The site addressed here, on a bacterial peptidase A2 domain-containing protein, poses a problem of mixed chemistry. Nonpolar side chains from strands and loops lie among exposed backbone and polar groups, so a binder must cover the former while giving the latter hydrogen-bonding partners or access to water. The candidate is a 78-residue minibinder. All structures and binding effects described here come from prediction, not measurement.

Target sequence: MIFQYTRSPAFPKLRGGLPLIEITLCHQDRKRNVSALVDSGAAMSVLPYDIGVELGFAWNEQTVPVSVGGVLKNTPAYGVLVYGELASFPSVELVFAWVRQPSKDVRTILGQMNFFQHYKITFEGYDEIFEIVPRGTLHRHQ

Starting binder: MRYVRISVERRPLSEDGKAELARARRRARRLLRELRERRARGEAEDPRADRVMIVLLEAILRYTERFSDVVLIPVEVD

Computed backbone of the complex, before any changes:
């Protein structure tokens, strides 16, 4: 499926948009649709604090701390699992670093581990499009 | 193993960095095996946390199969 980059009026100096997608995140019986950045430079996916609360996670019940690099390296975070529903594709189990920062300060990010491991993603920056295709048969020893 | 931190870092790989990655991958495989065995025996004290750890370790091992110029460090803390 082909997606267009999303232009942000808040950053008028950007010549192009950002590769944002709408993805529905599901935990138990809760669903939330979020705008997420598809970021090949991110080692892990990032979930803002308030979105995790809306999905039903309780911060004080988490027991798998994670450490993410970059601008978030000093931010407390926990690993959480949610299902991702993207377009008409099969649902996939995603791991996020759930961070103690709200969505007004940090964007939902889809990173190398493990979003990019479920999909073939092609960026065409000149045309400001990107394509996402579910991975088919894996050519790996089982 | 009540409290485990997974740390993921990207940095240029030297020869020391390649050896560090190999050690990190061995540790990750050992921990993943232990978690899978504990889950199979039904002995997990926190099955949801074990599942998160399993998915993380699987993702780390899959990523580092292809990219030997990146160091990923699973770190256990007490």
């Amino acid at each position: 499926m082909i997606f267009q980059y999303t232009r942000s009026p808040a950053f008028p100096k950007l010549r192009g948009g950002l590769p944002l997608i709408e993805i529905t995140l599901c935990h138990q019986d809760r669903k939330r649709n979020v705008s997420a950045l598809v970021d090949s430079g991110a080692a892990m996916s990032v979930l803002p604090y308030d979105i995790g609360v809306e999905l039903g996670f309780a911060w004080n019940e988490q027991t798998v701390p994670v450490s993410v690099g970059g601008v978030l390296k000093n931010t407390p975070a926990y690993g959480v699992l949610v299902y991702g529903e993207l377009a008409s594709f099969p649902s996939v189990e995603l791991v996020f670093a759930w961070v103690r920062q709200p969505s007004k300060d940090v964007r939902t990010i889809l990173g190398q581990m493990n979003f990019f491991q479920h999909y073939k993603i092609t960026f065409e920056g000149y045309d400001e499009i990107f394509e996402i295709v579910p991975r088919g048969t894996l050519h790996r020893h089982q | 193993m009540r409290y485990v931190r997974i740390s993921v870092e990207r940095r240029p790989l030297s020869e020391d960095g390649k050896a560090e990655l190999a050690r990190a991958r061995r540790r990750a495989r050992r921990l993943l095996r232990e978690l899978r065995e504990r889950r199979a025996r039904g002995e997990a004290e926190d099955p949801r946390a074990d599942r998160v750890m399993i998915v993380l370790l699987e993702a780390i091992l899959r990523y580092t199969e292809r990219f030997s110029d990146v160091v990923l460090i699973p770190v256990e803390v007490d």

Initially, a binder loop pairs its backbone with target P65 and S67, while the binder's second helix lies across target V64, L81, V95 and M113. Each mutant is compared with the parent sequence, meaning the best design up to that point. Substitutions always refer to the binder.

## Mutant 1: V4M

Under V4M, the interface is predicted to become neither stronger nor weaker. The loop valine only grazes target T63, V64 and P65, and the longer methionine grazes P65 alone. Binder R10 gains a hydrogen bond to the backbone of target S40 without evident benefit, and valine stays.

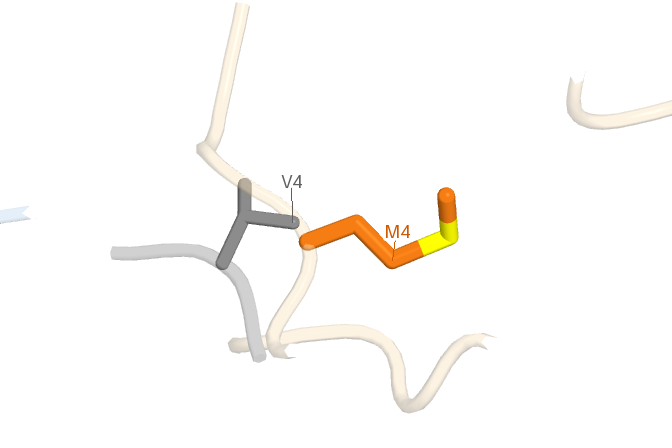
V4M, with the old side chain gray and the new one orange; target residues, otherwise blue, are too distant to be drawn. Throughout, dashed lines are the polar contacts of just the one model drawn; the text goes by what most predictions agree on, which may be fewer bonds.

## Mutant 2: V8Y

Given V8Y, the binder is expected to bind much as before. The loop valine rests against target A43, M44 and M113 and shares a backbone hydrogen bond with S67. The bulkier tyrosine keeps only A43, and the binder shifts. These losses do not explain the neutral result, and the substitution is set aside.

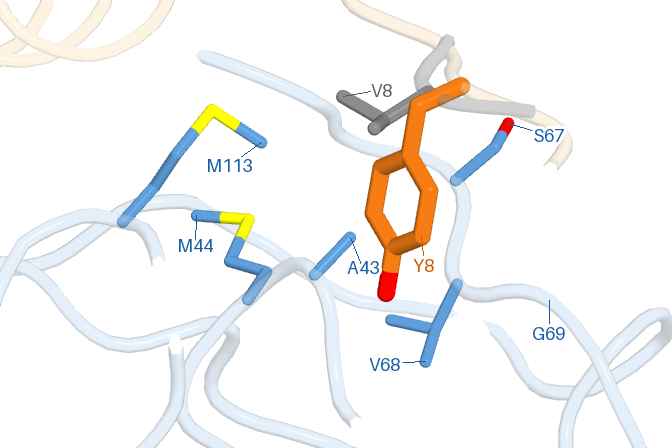
V8Y beside target A43, M44, S67 and M113.

## Mutant 3: R5V, A59S and R62P

This variant's predicted binding falls below that of the parent sequence. Loop position 5 loses target P65 and helical position 62 loses target Q117, although serine 59 adds a hydrogen bond to that glutamine. The binder moves, and its I6 no longer pairs with the target backbone. Proline may disturb the helix, but its share cannot be separated, and none of the three is adopted here.

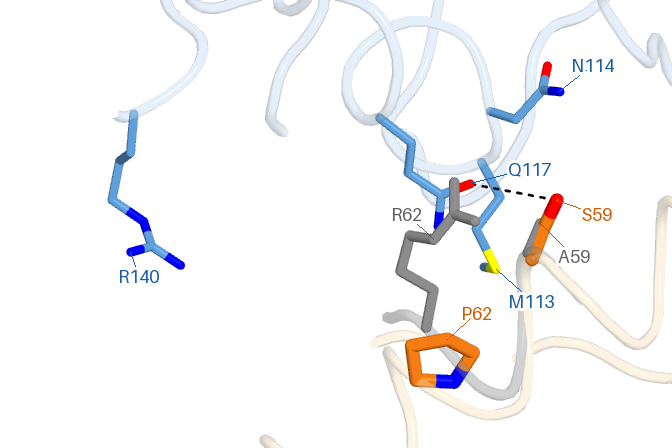
A59S and R62P with target M113, N114, Q117 and R140.

## Mutant 4: R5L, L56F and A59I

Together these substitutions severely compromise predicted affinity and are discarded. Leucine 5 trades target P65 for V66. On the helix, phenylalanine 56 adds target V66 and G79 to M44 and V95, while isoleucine 59 adds V95 and N114. However, binder I6 loses its hydrogen bond to target P65, and binder R62 leaves target Q117. The added bulk may create local contacts at the expense of the overall fit.

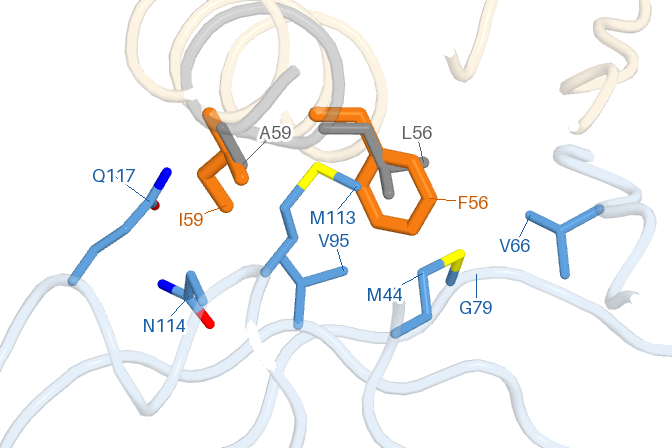
L56F and A59I among target M44, V66, V95, M113 and N114.

## Mutant 5: V4P

The computed effect of V4P on binding is positive, and it enters the parent sequence. Like valine, proline hardly reaches the target, merely brushing P65. Nearby, binder Y3 gains target V64 and binder R5 gains target V66, although binder V8 loses target M44 and S67, and binder D46 its hydrogen bond to target T63. Because proline restricts backbone rotation, it plausibly holds the loop in a shape that presents its neighbours well.

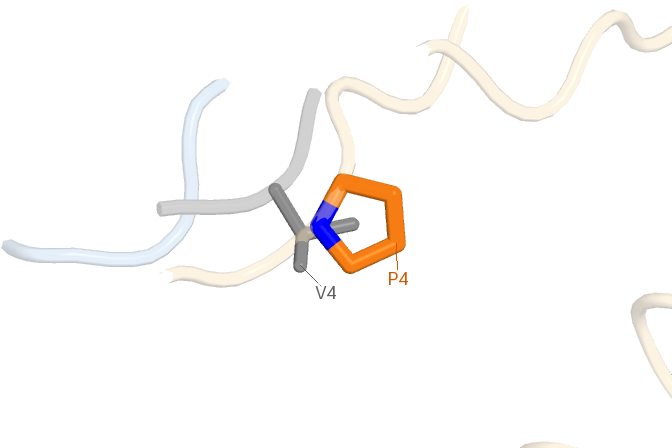
V4P, with no target residue near enough to be drawn.

## Mutant 6: A59S

Under A59S, the modelled interface keeps about the same strength. Both helical residues contact target M113 and bond to Q117 through their backbone, and the serine hydroxyl adds a further hydrogen bond to Q117. That bond may only repay the cost of taking the hydroxyl out of water. The parent sequence is unchanged.

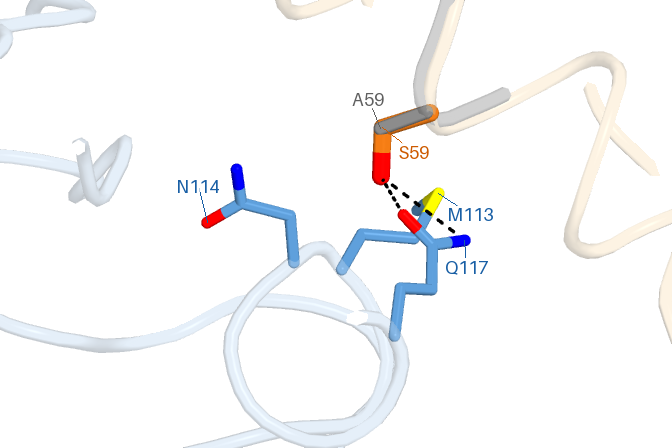
A59S near target M113, N114 and Q117.

## Mutant 7: R48Y, A59S and I60L

With these three helical substitutions, the binder is predicted to bind better, and all are carried forward. Arginine 48 only skims target Q28, whereas tyrosine forms a hydrogen bond to the backbone of target L81. Serine 59 again bonds to target Q117, and leucine 60 replaces isoleucine against target M113. Since A59S alone is neutral, the tyrosine bond is an attractive explanation, though a better leucine fit or a joint effect remains possible.

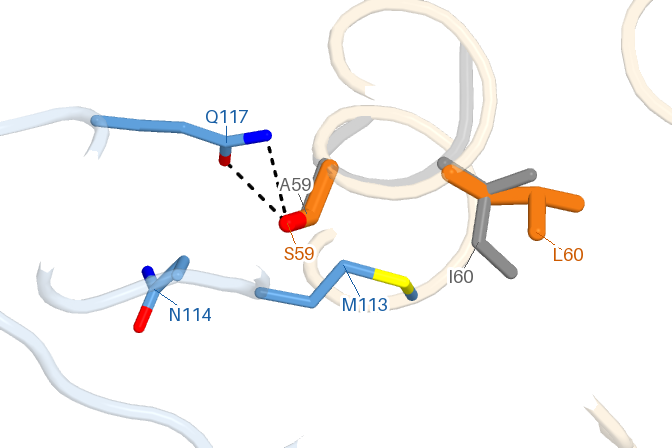
A59S and I60L facing target M113, N114 and Q117.

## Mutant 8: R5L, L60R and Y63W

In modelled binding this variant underperforms the parent sequence, which is retained. Leucine 5 still lies against target P65 and V66 but cannot make arginine's hydrogen bond to S67. Tryptophan 63 keeps tyrosine's target partners, A43, Q112 and M113, and binder L56 gains target M44. Arginine 60 brings a charge to the nonpolar target M113, a plausible penalty that is not tested alone.

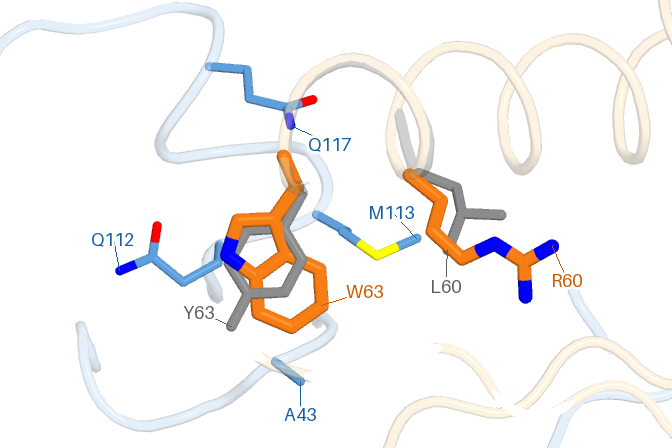
Y63W and L60R with target A43, Q112, M113 and Q117.

## Mutant 9: Y63L

The Y63L substitution spares predicted affinity but is not adopted. Leucine gives up target A43 while staying against Q112 and M113. This suggests that a medium-sized nonpolar side chain suffices at this helical position, without the ring or hydroxyl.

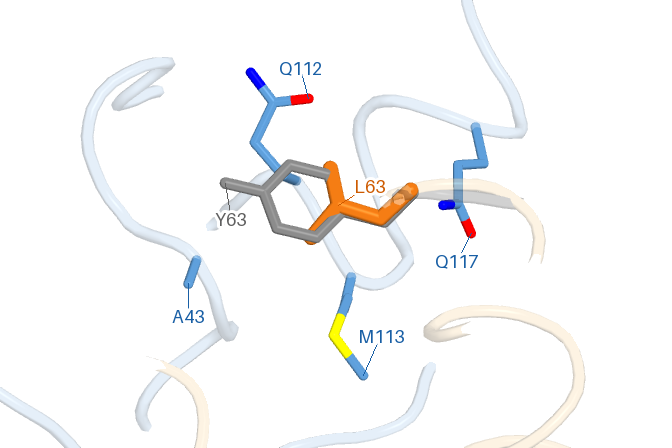
Y63L beside target A43, Q112, M113 and Q117.

## Mutant 10: Y3Q, V55L and L56V

The predicted effect of this combination is strongly negative, and it is rejected. Glutamine 3 keeps target T63 but loses V64, leucine 55 exchanges target V95 for the charged E93, and the shorter valine 56 scarcely reaches V95. Binder R5 also loses its bond to target S67. Although binder M53 picks up target V64, poorer coverage of these nonpolar residues is a likely cause, with no single substitution identifiable as responsible.

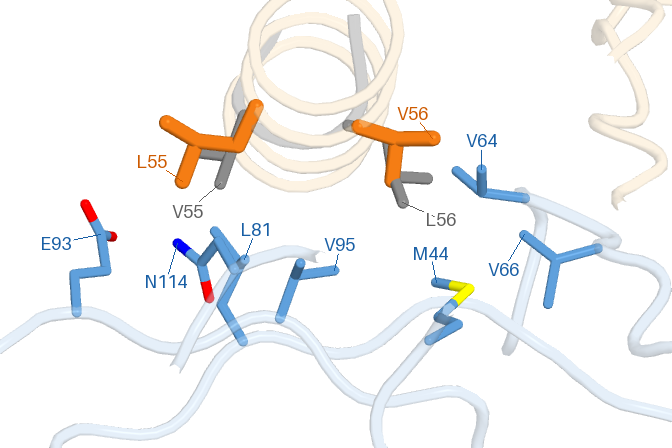
V55L and L56V among target M44, L81, E93 and V95.

## Mutant 11: I6F

Under I6F, the interface is expected to be about as strong as before. The backbone hydrogen bonds to target P65 and S67 persist, and the ring adds contacts with M44 and M113, while binder R5 loses target V66. This loop position seems to contribute chiefly through its backbone, and isoleucine stays.

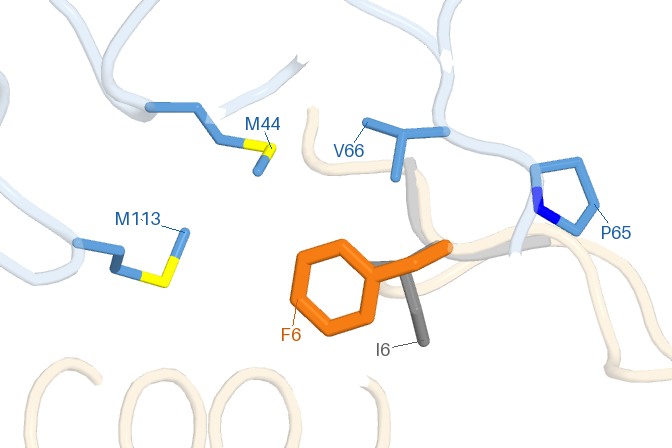
I6F with target M44, P65, V66 and M113.

## Mutant 12: Y3M

If given Y3M, the binder is predicted to bind less well, so tyrosine is kept. The ring lies against target T63 and V64, whereas methionine only brushes T63, and binder R5 loses its bond to target S67. A broad, rigid side chain probably covers this surface and steadies the binder loop better than a flexible one.

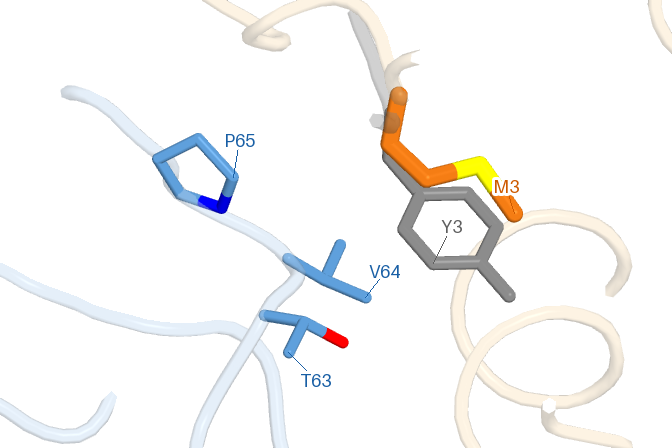
Y3M near target T63, V64 and P65.

## Mutant 13: Y3F, L56V and F67L

This variant's computed binding trails that of the parent sequence, and it is dropped. Phenylalanine 3 holds target V64 but loses T63, valine 56 retreats from target V95, and leucine 67 gives up a marginal contact with target Q112. Again binder M53 gains target V64 and binder R5 loses its hydrogen bond. Both mutants containing L56V fare poorly, suggesting that leucine's reach matters, but both also alter position 3.

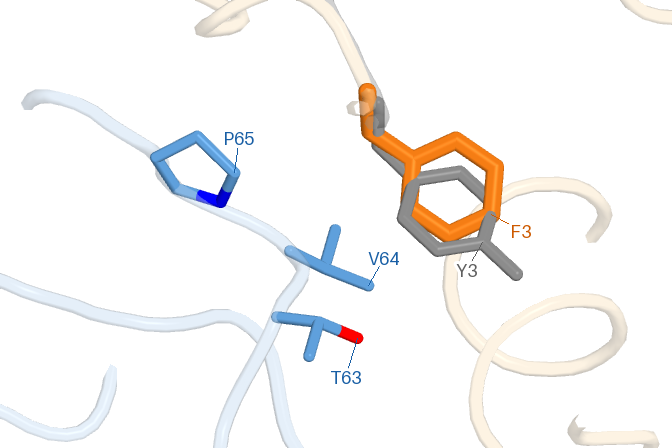
Y3F beside target T63, V64 and P65.

## Mutant 14: A49I

The A49I substitution lowers predicted affinity and is not kept. Isoleucine, like alanine, makes only glancing contact with target T63 and V64, while binder Y3 loses its hold on V64. The branched side chain may disturb the meeting of binder helix and loop while adding no useful packing.

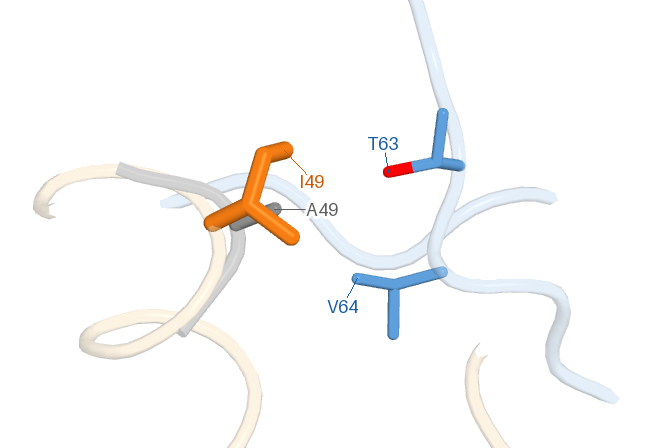
A49I with target T63 and V64.

## Mutant 15: V55F

The modelled effect of V55F is neutral, and valine remains. Phenylalanine keeps target L81 and trades V95 for E93, while binder L56 gains target V66, perhaps in compensation. Binder R5 loses its bond to target S67 here too, so that loss alone does not account for the earlier declines.

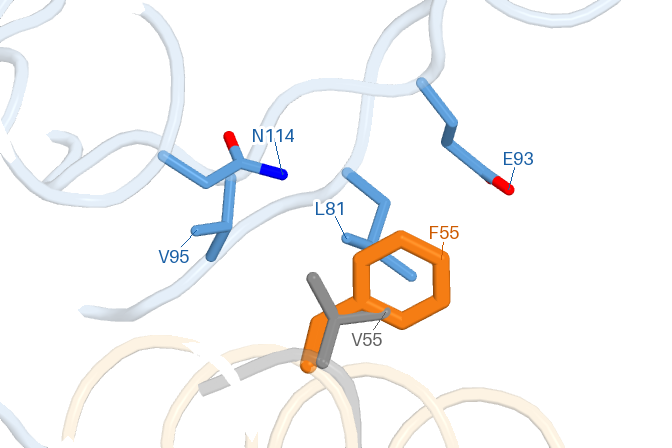
V55F among target L81, E93, V95 and N114.

## Mutant 16: R5F, Y63H and F67L

Under these substitutions, the interface is predicted to weaken, and the parent sequence stands. Phenylalanine 5 keeps target P65 and V66 without bonding to S67, histidine 63 loses target A43, and leucine 67 has no lasting target contact. Since Y63L also loses A43 without penalty, histidine's polarity or the other two substitutions are likelier causes.

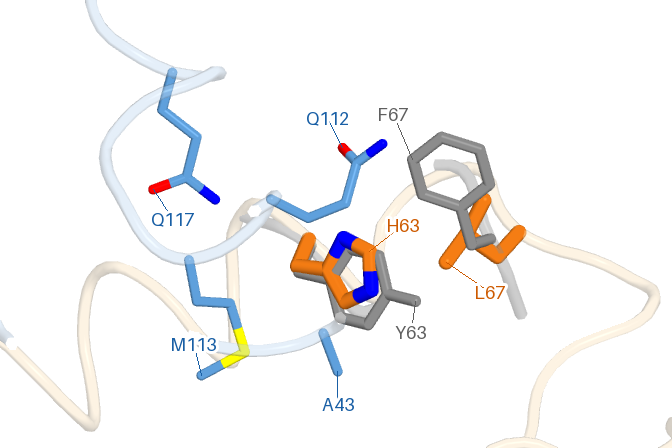
Y63H and F67L near target A43, Q112, M113 and Q117.

## What the target asks of a binder

The best design carries V4P, R48Y, A59S and I60L. It is predicted to bind better than the starting binder, and its interface is modelled with confidence.

Final sequence: MRYPRISVERRPLSEDGKAELARARRRARRLLRELRERRARGEAEDPYADRVMIVLLESLLRYTERFSDVVLIPVEVD

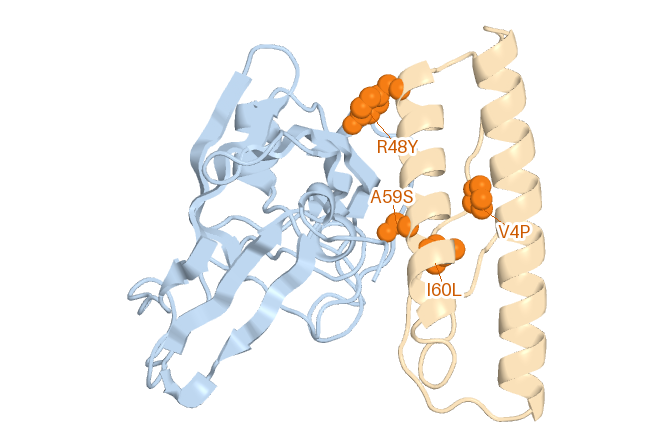
The final complex, with the target pale blue, the binder pale orange and side chains that differ from the start as orange spheres.

In the binder loop, the predictions favor tyrosine 3 over target T63 and V64, proline at position 4, and backbone pairing from position 6 to target P65 and S67. Arginine 5 appears worth keeping, although it is only ever replaced alongside other substitutions.

Along the helix, they favor a nonpolar face in which binder V52, V55 and L56 cover target V64, L81 and V95, and binder L60 and Y63 cover target M113. Polar contacts border this face: binder Y48 bonds to the backbone of target L81, binder R51 forms a salt bridge with target E93, and binder S59 bonds to target Q117. Phenylalanine at binder position 6 or 55, tyrosine at 8 and leucine at 63 are tolerated without gain.

The predictions disfavor methionine at binder position 3 and isoleucine at 49. On the weaker evidence of combined substitutions, they also argue against resizing leucine 56, or placing bulk at 59, charge at 60 or proline at 62. Additional contacts alone do not reliably improve predicted binding, which seems to depend on loop and helix fitting the target together.